Side-chain substitutions in a minibinder against a YqcC-like protein

The binder covers a largely nonpolar surface of a YqcC-like domain-containing protein from Gammaproteobacteria. The surface comprises a loop bearing proline and phenylalanine, an adjoining aromatic patch, and a second loop that leads into a helix flanked by acidic residues. Effects on binding, like the structures described here, are computational predictions and do not represent experimental measurements.

Target sequence: MTKRTQLAGLLDDLQTELDQQGLWESMPPAPSAFDSQTPFFADTMAFTQWLQWVFIARFRAILDAQHPLPGQCDVAPMAEEALKEMDQETTQIIALLKQFDDHF

Starting binder sequence: PNLKLLKKLEEKSQEKLDETPDEERYKKLKMYFDFFIMLVKNGKIELKNEEDVERFVKFAIFSVEVEEIYNQ

Co-folded model of the target and the binder:
Amino acid sequence: MTKRTQLAGLLDDLQTELDQQGLWESMPPAPSAFDSQTPFFADTMAFTQWLQWVFIARFRAILDAQHPLPGQCDVAPMAEEALKEMDQETTQIIALLKQFDDHF
Amino acid sequence: PNLKLLKKLEEKSQEKLDETPDEERYKKLKMYFDFFIMLVKNGKIELKNEEDVERFVKFAIFSVEVEEIYNQ
């Protein structure tokens, strides 16, 4: 269980960092936000909302259900572009996503 | 935008689509590739080198794969 345990730990670390930066939300977006047909729900969610409510939530569900993992993951480049002009410190968020990508 | 790299993204995206016989996966990949191409054309993301092209293609494949696994 080393790979899956490491990924679960990285998702926990990512949640902790988002929370420390004031980016972790206690209330989900409106249900209609999840009806988006746009990649990354870019028309209804900020990138950090997508990280919390889609990326982290779905990966946790995949791990909890013991489903097969995806064969590839390379989310860090998009995170670098989406977060580059935010007021918050995003260096650790990006570093954690790079570590996550490295397992694939 | 860097037109050479944009053309490379378009070519790599089409190459992957041509390798995709499953109709549902094809449609989803095309949505992601068209979205990334649009973002580059509109200056919302920058392609710095050929590695960036490869990484965005991989991210699209990943995104579709996660969706497929999640919806099982």

The 72-residue binder lays its second helix against the target loop running from Q37 to A42. Its third helix crosses the target's aromatic patch and the stretch from P70 to M78, and the loop between these helices approaches target E81. Each trial makes a substitution in the binder and compares it with the running best, initially the starting design.

In trial 1, K58R is predicted to improve binding. The original lysine, on the binder's third helix, only grazes target Q72 and D74, whereas arginine forms a salt bridge with D74. Since both are positive, the advantage probably comes from the reach and broad hydrogen-bonding edge of the guanidinium group. Binder F56 loses contact with target P77, but K58R is carried forward.

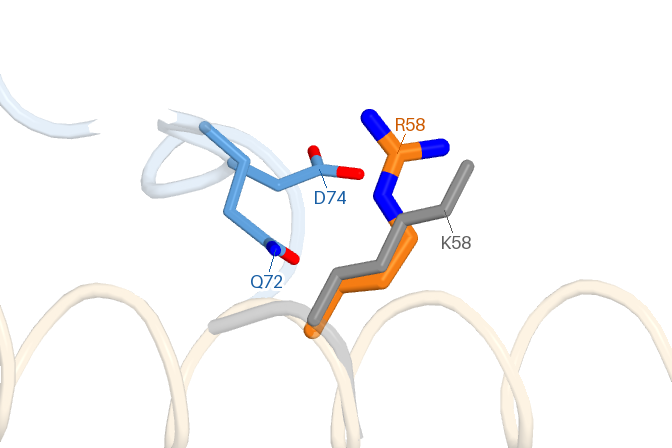
K58R beside target Q72 and D74, with the old side chain in gray, the new one in orange and target residues in blue. Only one of the repeated predictions is pictured each time, with dashes for its possible hydrogen bonds; some don't hold up in repeat predictions, and the text doesn't count them.

Predicted affinity increases with F56Y in trial 2. At this third-helix position, phenylalanine rests against target M78. Tyrosine keeps that contact, reaches target P77 and hydrogen bonds to its backbone, while binder L39 also comes to meet M78. The added hydroxyl plausibly anchors the ring by pairing with an accessible backbone group. F56Y joins the running best.

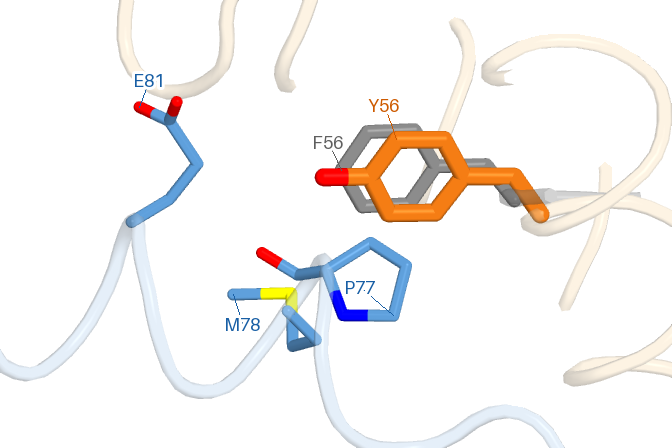
F56Y with target P77, M78 and E81.

Trial 3, I61A, ranks far lower than the running best. Isoleucine on the third helix lies against target Q72, which alanine scarcely reaches. Contacts also disappear farther away, between binder F35 and target A42 and between binder L39 and target M78. The larger side chain may therefore help seat the binder as a whole, and isoleucine is retained.

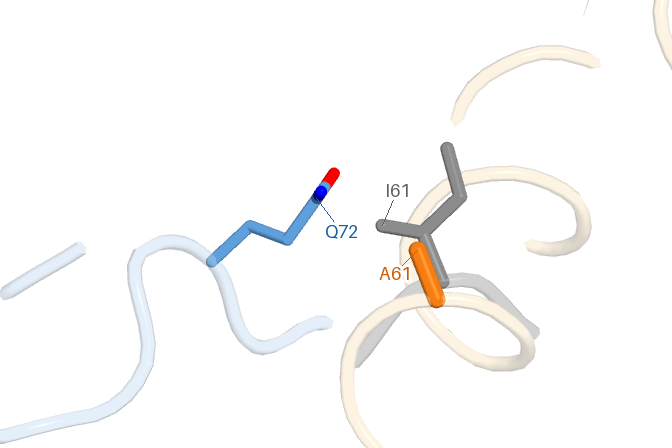
I61A next to target Q72.

F59W, in trial 4, is predicted to impair binding severely. Binder F59 sits in the middle of the third helix, surrounded by target F40, W50, D74, V75 and M78. With tryptophan, the complex cannot be modelled reliably, so no new contacts can be assigned. A likely explanation is that the fused rings are too large for a site shaped closely around phenylalanine.

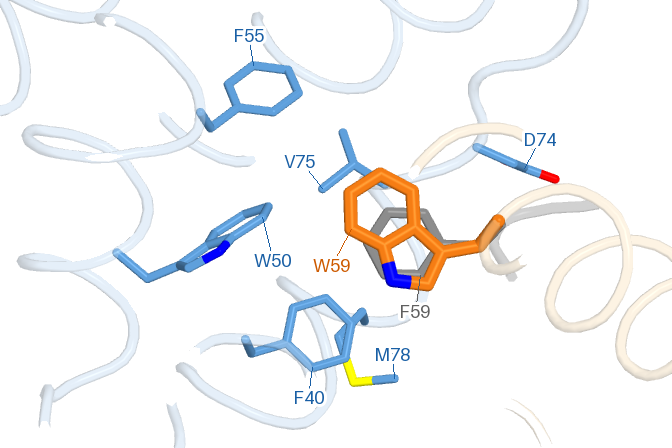
F59W among target F40, W50, F55, D74, V75 and M78.

With Y70F in trial 5, predicted affinity decreases. Both rings, near the end of the binder's third helix, lie against target R58 and A61, and the variant even adds a contact between binder V66 and target R58. These contacts do not explain the decline. The hydroxyl may suit the polar surroundings of the target arginine, although no hydrogen bond is identified. Tyrosine stays.

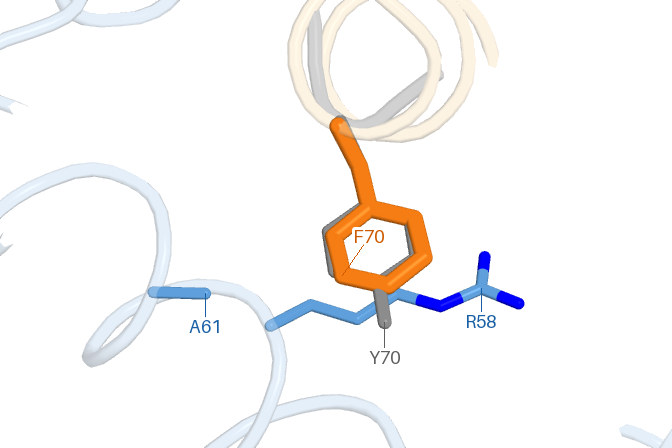
Y70F alongside target R58 and A61.

Trial 6 introduces M31S, which ranks lower. Methionine on the binder's second helix leans against target Q37, while serine makes only glancing contact with target Q37 and P39. Serine is probably too short to cover this part of the loop, and its weaker tendency to form helices may add to the cost. The substitution is discarded.

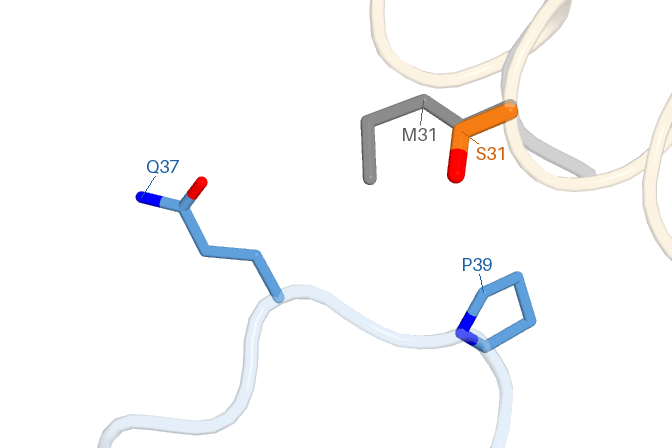
M31S near target Q37 and P39.

A large decrease in predicted affinity follows F62I in trial 7. The phenylalanine projects from the third helix into a site lined by target F55, F59, P70, Q72 and C73. The isoleucine variant yields no dependable binding arrangement. A shorter, branched side chain presumably cannot replace a flat ring in filling this space and meeting the target's aromatic residues.

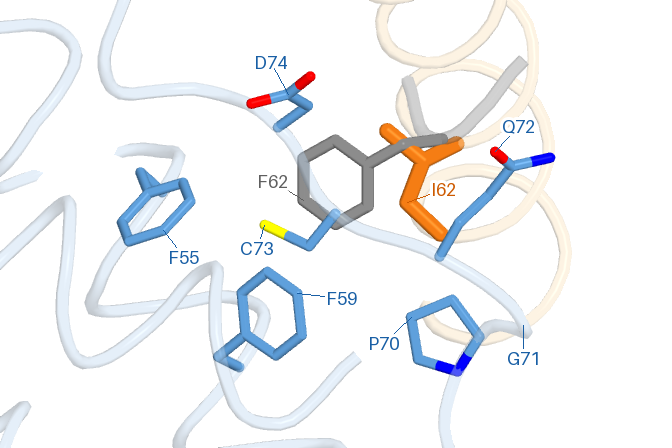
F62I with target F55, F59, P70, G71, Q72, C73 and D74.

In trial 8, F62W is predicted to impair binding, though less severely than isoleucine at that position. Tryptophan keeps the phenylalanine's partners and extends to target W50 and V75. Touching more of the target thus need not mean a better fit, perhaps because the larger ring is accommodated with some strain. Binder F62 remains in the running best.

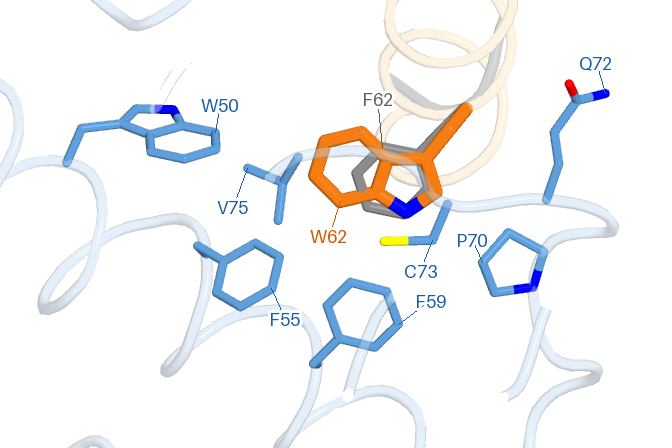
F62W surrounded by target W50, F55, F59, P70, Q72, C73 and V75.

F35V ranks far lower in trial 9. From the second helix, binder F35 spreads across target T38, P39, F40 and A42. With valine, no trustworthy placement of the binder emerges. Losing the broad aromatic face probably leaves this loop poorly covered, and valine's branching close to the backbone is also generally less favorable in a helix. The phenylalanine is kept.

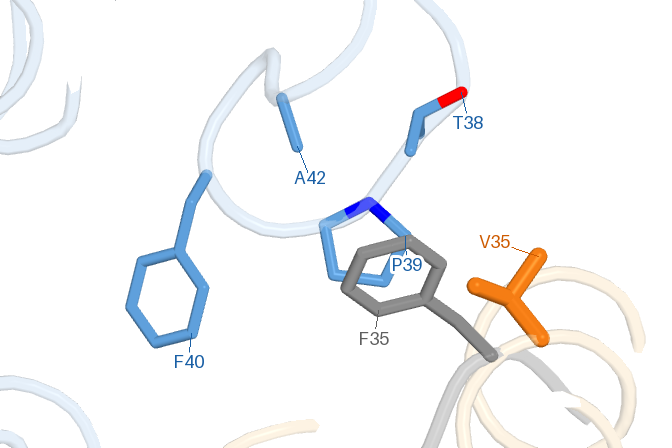
F35V opposite target T38, P39, F40 and A42.

In trial 10, predicted affinity increases with M31K. Where methionine simply rests against target Q37, lysine donates a hydrogen bond to that residue's backbone. Unlike serine, it preserves a long side chain beside the loop. The new bond may contribute, but this comparison cannot separate it from other differences between the side chains. M31K is carried forward.

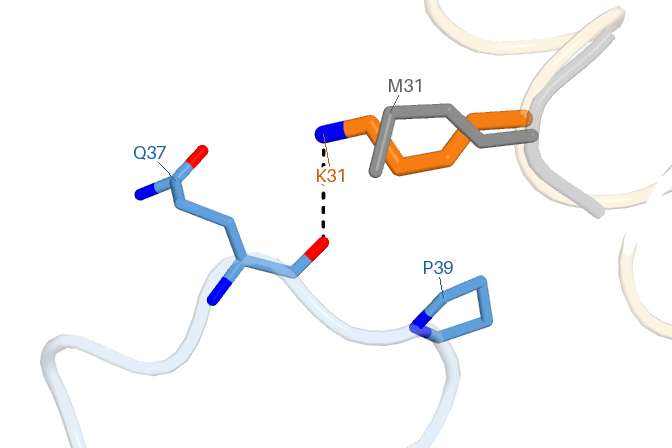
M31K near target Q37 and P39.

Trial 11, F59I, is predicted to impair binding. Isoleucine still meets target F40 and D74 but loses W50, V75 and M78. Binder Y56 also gives up its hydrogen bond and its contacts with target P77 and M78, while binder V66 gains a contact with target F59. Taken with the tryptophan result, this suggests that isoleucine underfills a site where phenylalanine is about the right size. The running best is unchanged.

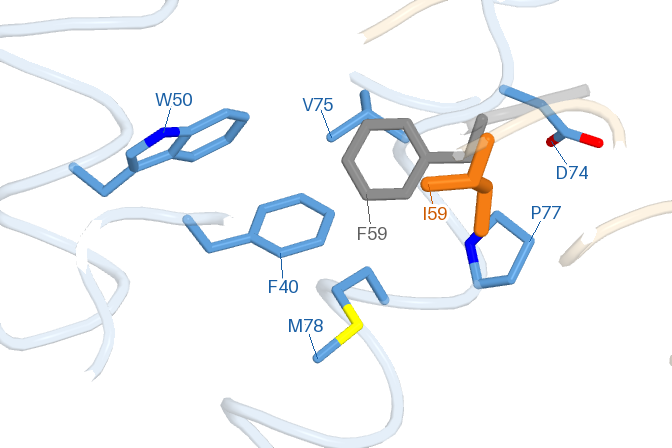
F59I among target F40, W50, D74, V75, P77 and M78.

Predicted affinity decreases sharply with Y56F in trial 12. This reversal of an earlier substitution leaves the ring against target M78 but removes both its contact with target P77 and the hydrogen bond to that backbone. The comparisons in both directions favor tyrosine, supporting the inference that its hydroxyl helps secure this edge of the interface. Binder Y56 is retained.

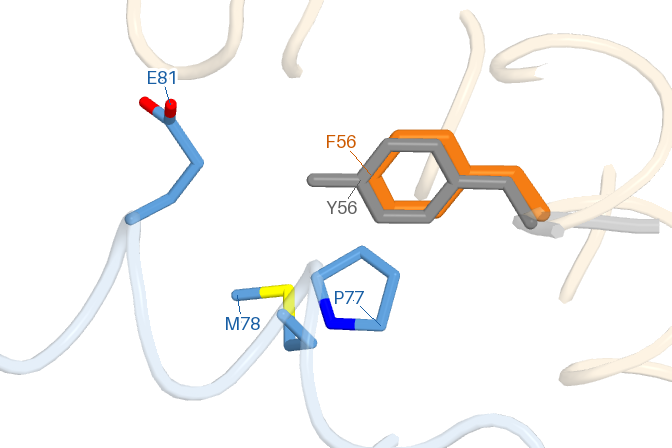
Y56F with target P77, M78 and E81.

In trial 13, Y70R ranks much lower. The tyrosine ring covers target R58 and A61, whereas the arginine variant has no reliably modelled complex. Removing the aromatic surface and placing a positive charge near target R58 could each be responsible. Tyrosine, preferred over both phenylalanine and arginine, stays in place.

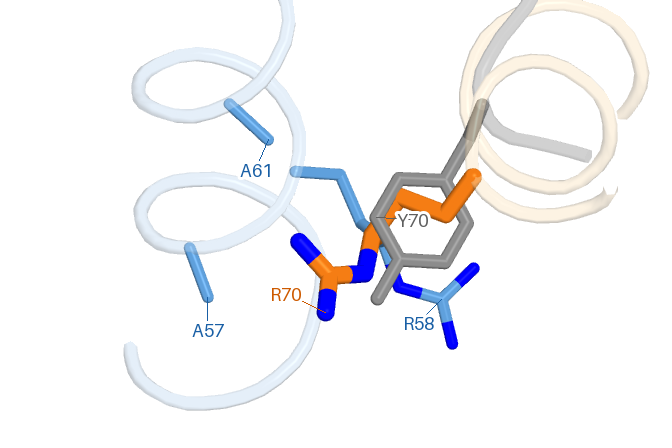
Y70R alongside target A57, R58 and A61.

N42E leaves predicted affinity essentially unchanged in trial 14. Neither asparagine nor glutamate at this second-helix position makes persistent contact with the target. The added negative charge apparently has nothing on the target to attract or repel at close range, and the running best keeps asparagine.

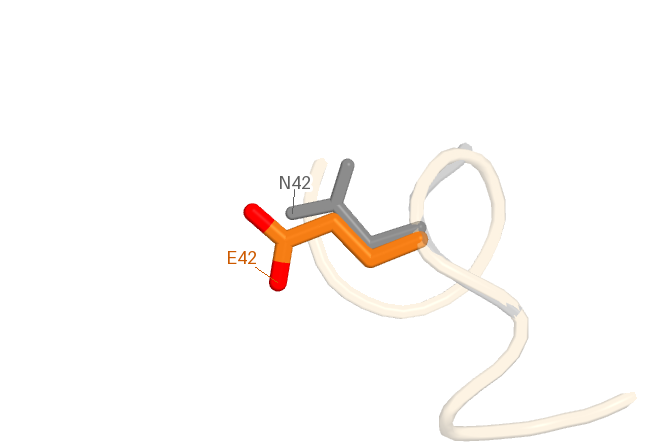
N42E, with no target residue near enough to be drawn.

Trial 15 makes F36I, which is predicted to improve binding substantially. At this stage the phenylalanine, on the second helix, touches target F40 and M78, and isoleucine keeps only F40. New contacts appear along the third helix, however, where binder F62 reaches target V75 and binder S63 meets target F40. The smaller nonpolar side chain may allow that helix to settle closer to the target. F36I enters the running best.

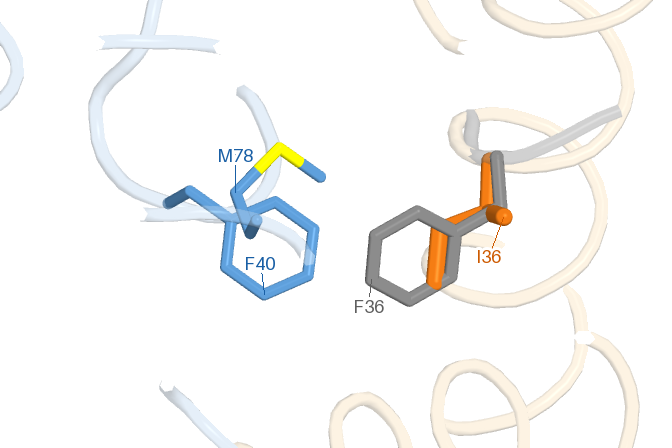
F36I beside target F40 and M78.

With I45H in trial 16, the design ranks far lower. Histidine in the binder's connecting loop touches target M78 and E81, just as isoleucine does. Elsewhere, binder Y56 loses its hydrogen bond to target P77, and binder F62 loses contact with target V75. Binder E46 also moves away from the like charge of target E81, without evident benefit. A polar ring may sit poorly against the methionine and disturb the neighboring packing, so isoleucine stays.

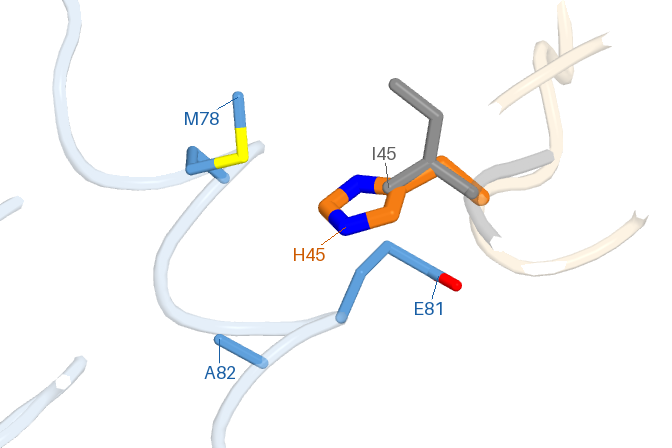
I45H with target M78, E81 and A82.

Trial 17, F35Y, ranks about level with the running best. Tyrosine preserves contact with target P39, F40 and A42 but loses T38, and the backbone of binder E46 gains a hydrogen bond to target E81. Set against the valine result, this suggests that the aromatic ring is the useful feature and that a hydroxyl is merely tolerated. The substitution is not adopted.

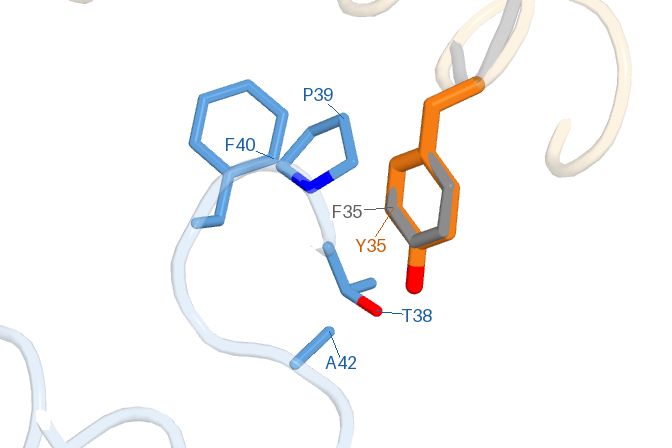
F35Y opposite target T38, P39, F40 and A42.

Predicted affinity changes little with K31L in trial 18. In the running best, the lysine both hydrogen bonds to the target Q37 backbone and lies against target P39. Leucine keeps only the proline contact, so the hydrogen bond appears dispensable. Enough side-chain bulk to meet the loop would account for serine ranking lower, though it does not explain why lysine outranks methionine. Lysine is retained.

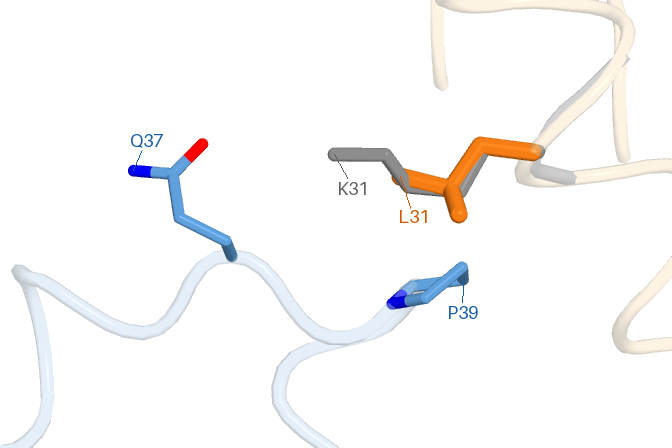
K31L near target Q37 and P39.

In trial 19, E46D has no appreciable effect on predicted binding. Glutamate in the binder's connecting loop places its negative charge close to target E81. With the shorter aspartate, that close approach disappears and the binder backbone hydrogen bonds to E81. This apparently favorable exchange brings no clear gain, possibly because water screens the charges at the rim. Glutamate stays.

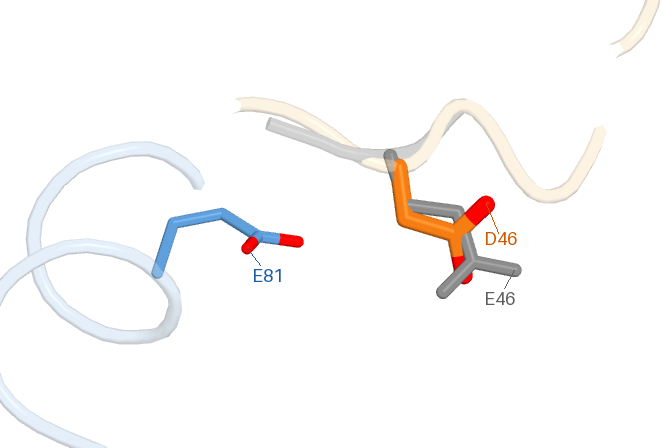
E46D next to target E81.

The best design overall carries M31K/F36I/F56Y/K58R. It ranks far higher than the starting design, and its interface is predicted with confidence.

Final binder sequence: PNLKLLKKLEEKSQEKLDETPDEERYKKLKKYFDFIIMLVKNGKIELKNEEDVERYVRFAIFSVEVEEIYNQ

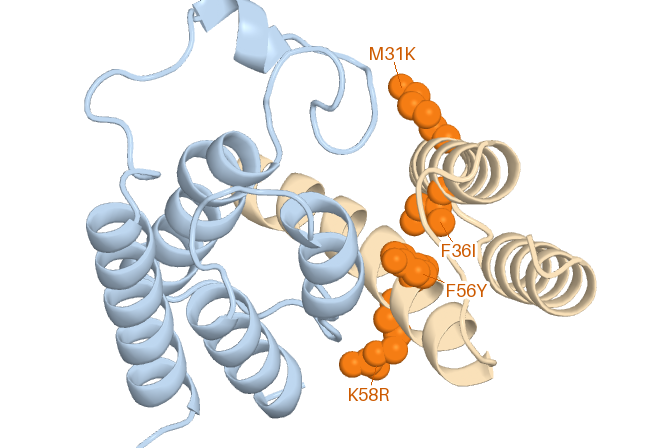
The final complex, with the target in pale blue, the binder in pale orange and side chains that differ from the start as orange spheres.

For this target, the predictions favor a closely fitted aromatic center. Phenylalanine is preferred at binder position 59, facing target F40, W50, V75 and M78, and at binder position 62, facing target F55, F59 and P70. Both isoleucine and tryptophan are best avoided at these sites. Over the target loop around P39, the predictions favor phenylalanine or tyrosine at binder position 35, the smaller isoleucine at 36, and lysine or leucine at 31.

Around this center, the favored binder residues are Y56 to hydrogen bond with the target P77 backbone, R58 to pair with target D74, and Y70 against target R58 and A61. Isoleucine is preferred at binder positions 45 and 61, beside target M78 and Q72, respectively. The predictions disfavor shrinking binder positions 31, 35 or 61 to small residues, removing the hydroxyl at 56 or 70, and introducing histidine at 45 or arginine at 70. Binder positions 42 and 46 tolerate the acidic substitutions tried, with no predicted gain in affinity.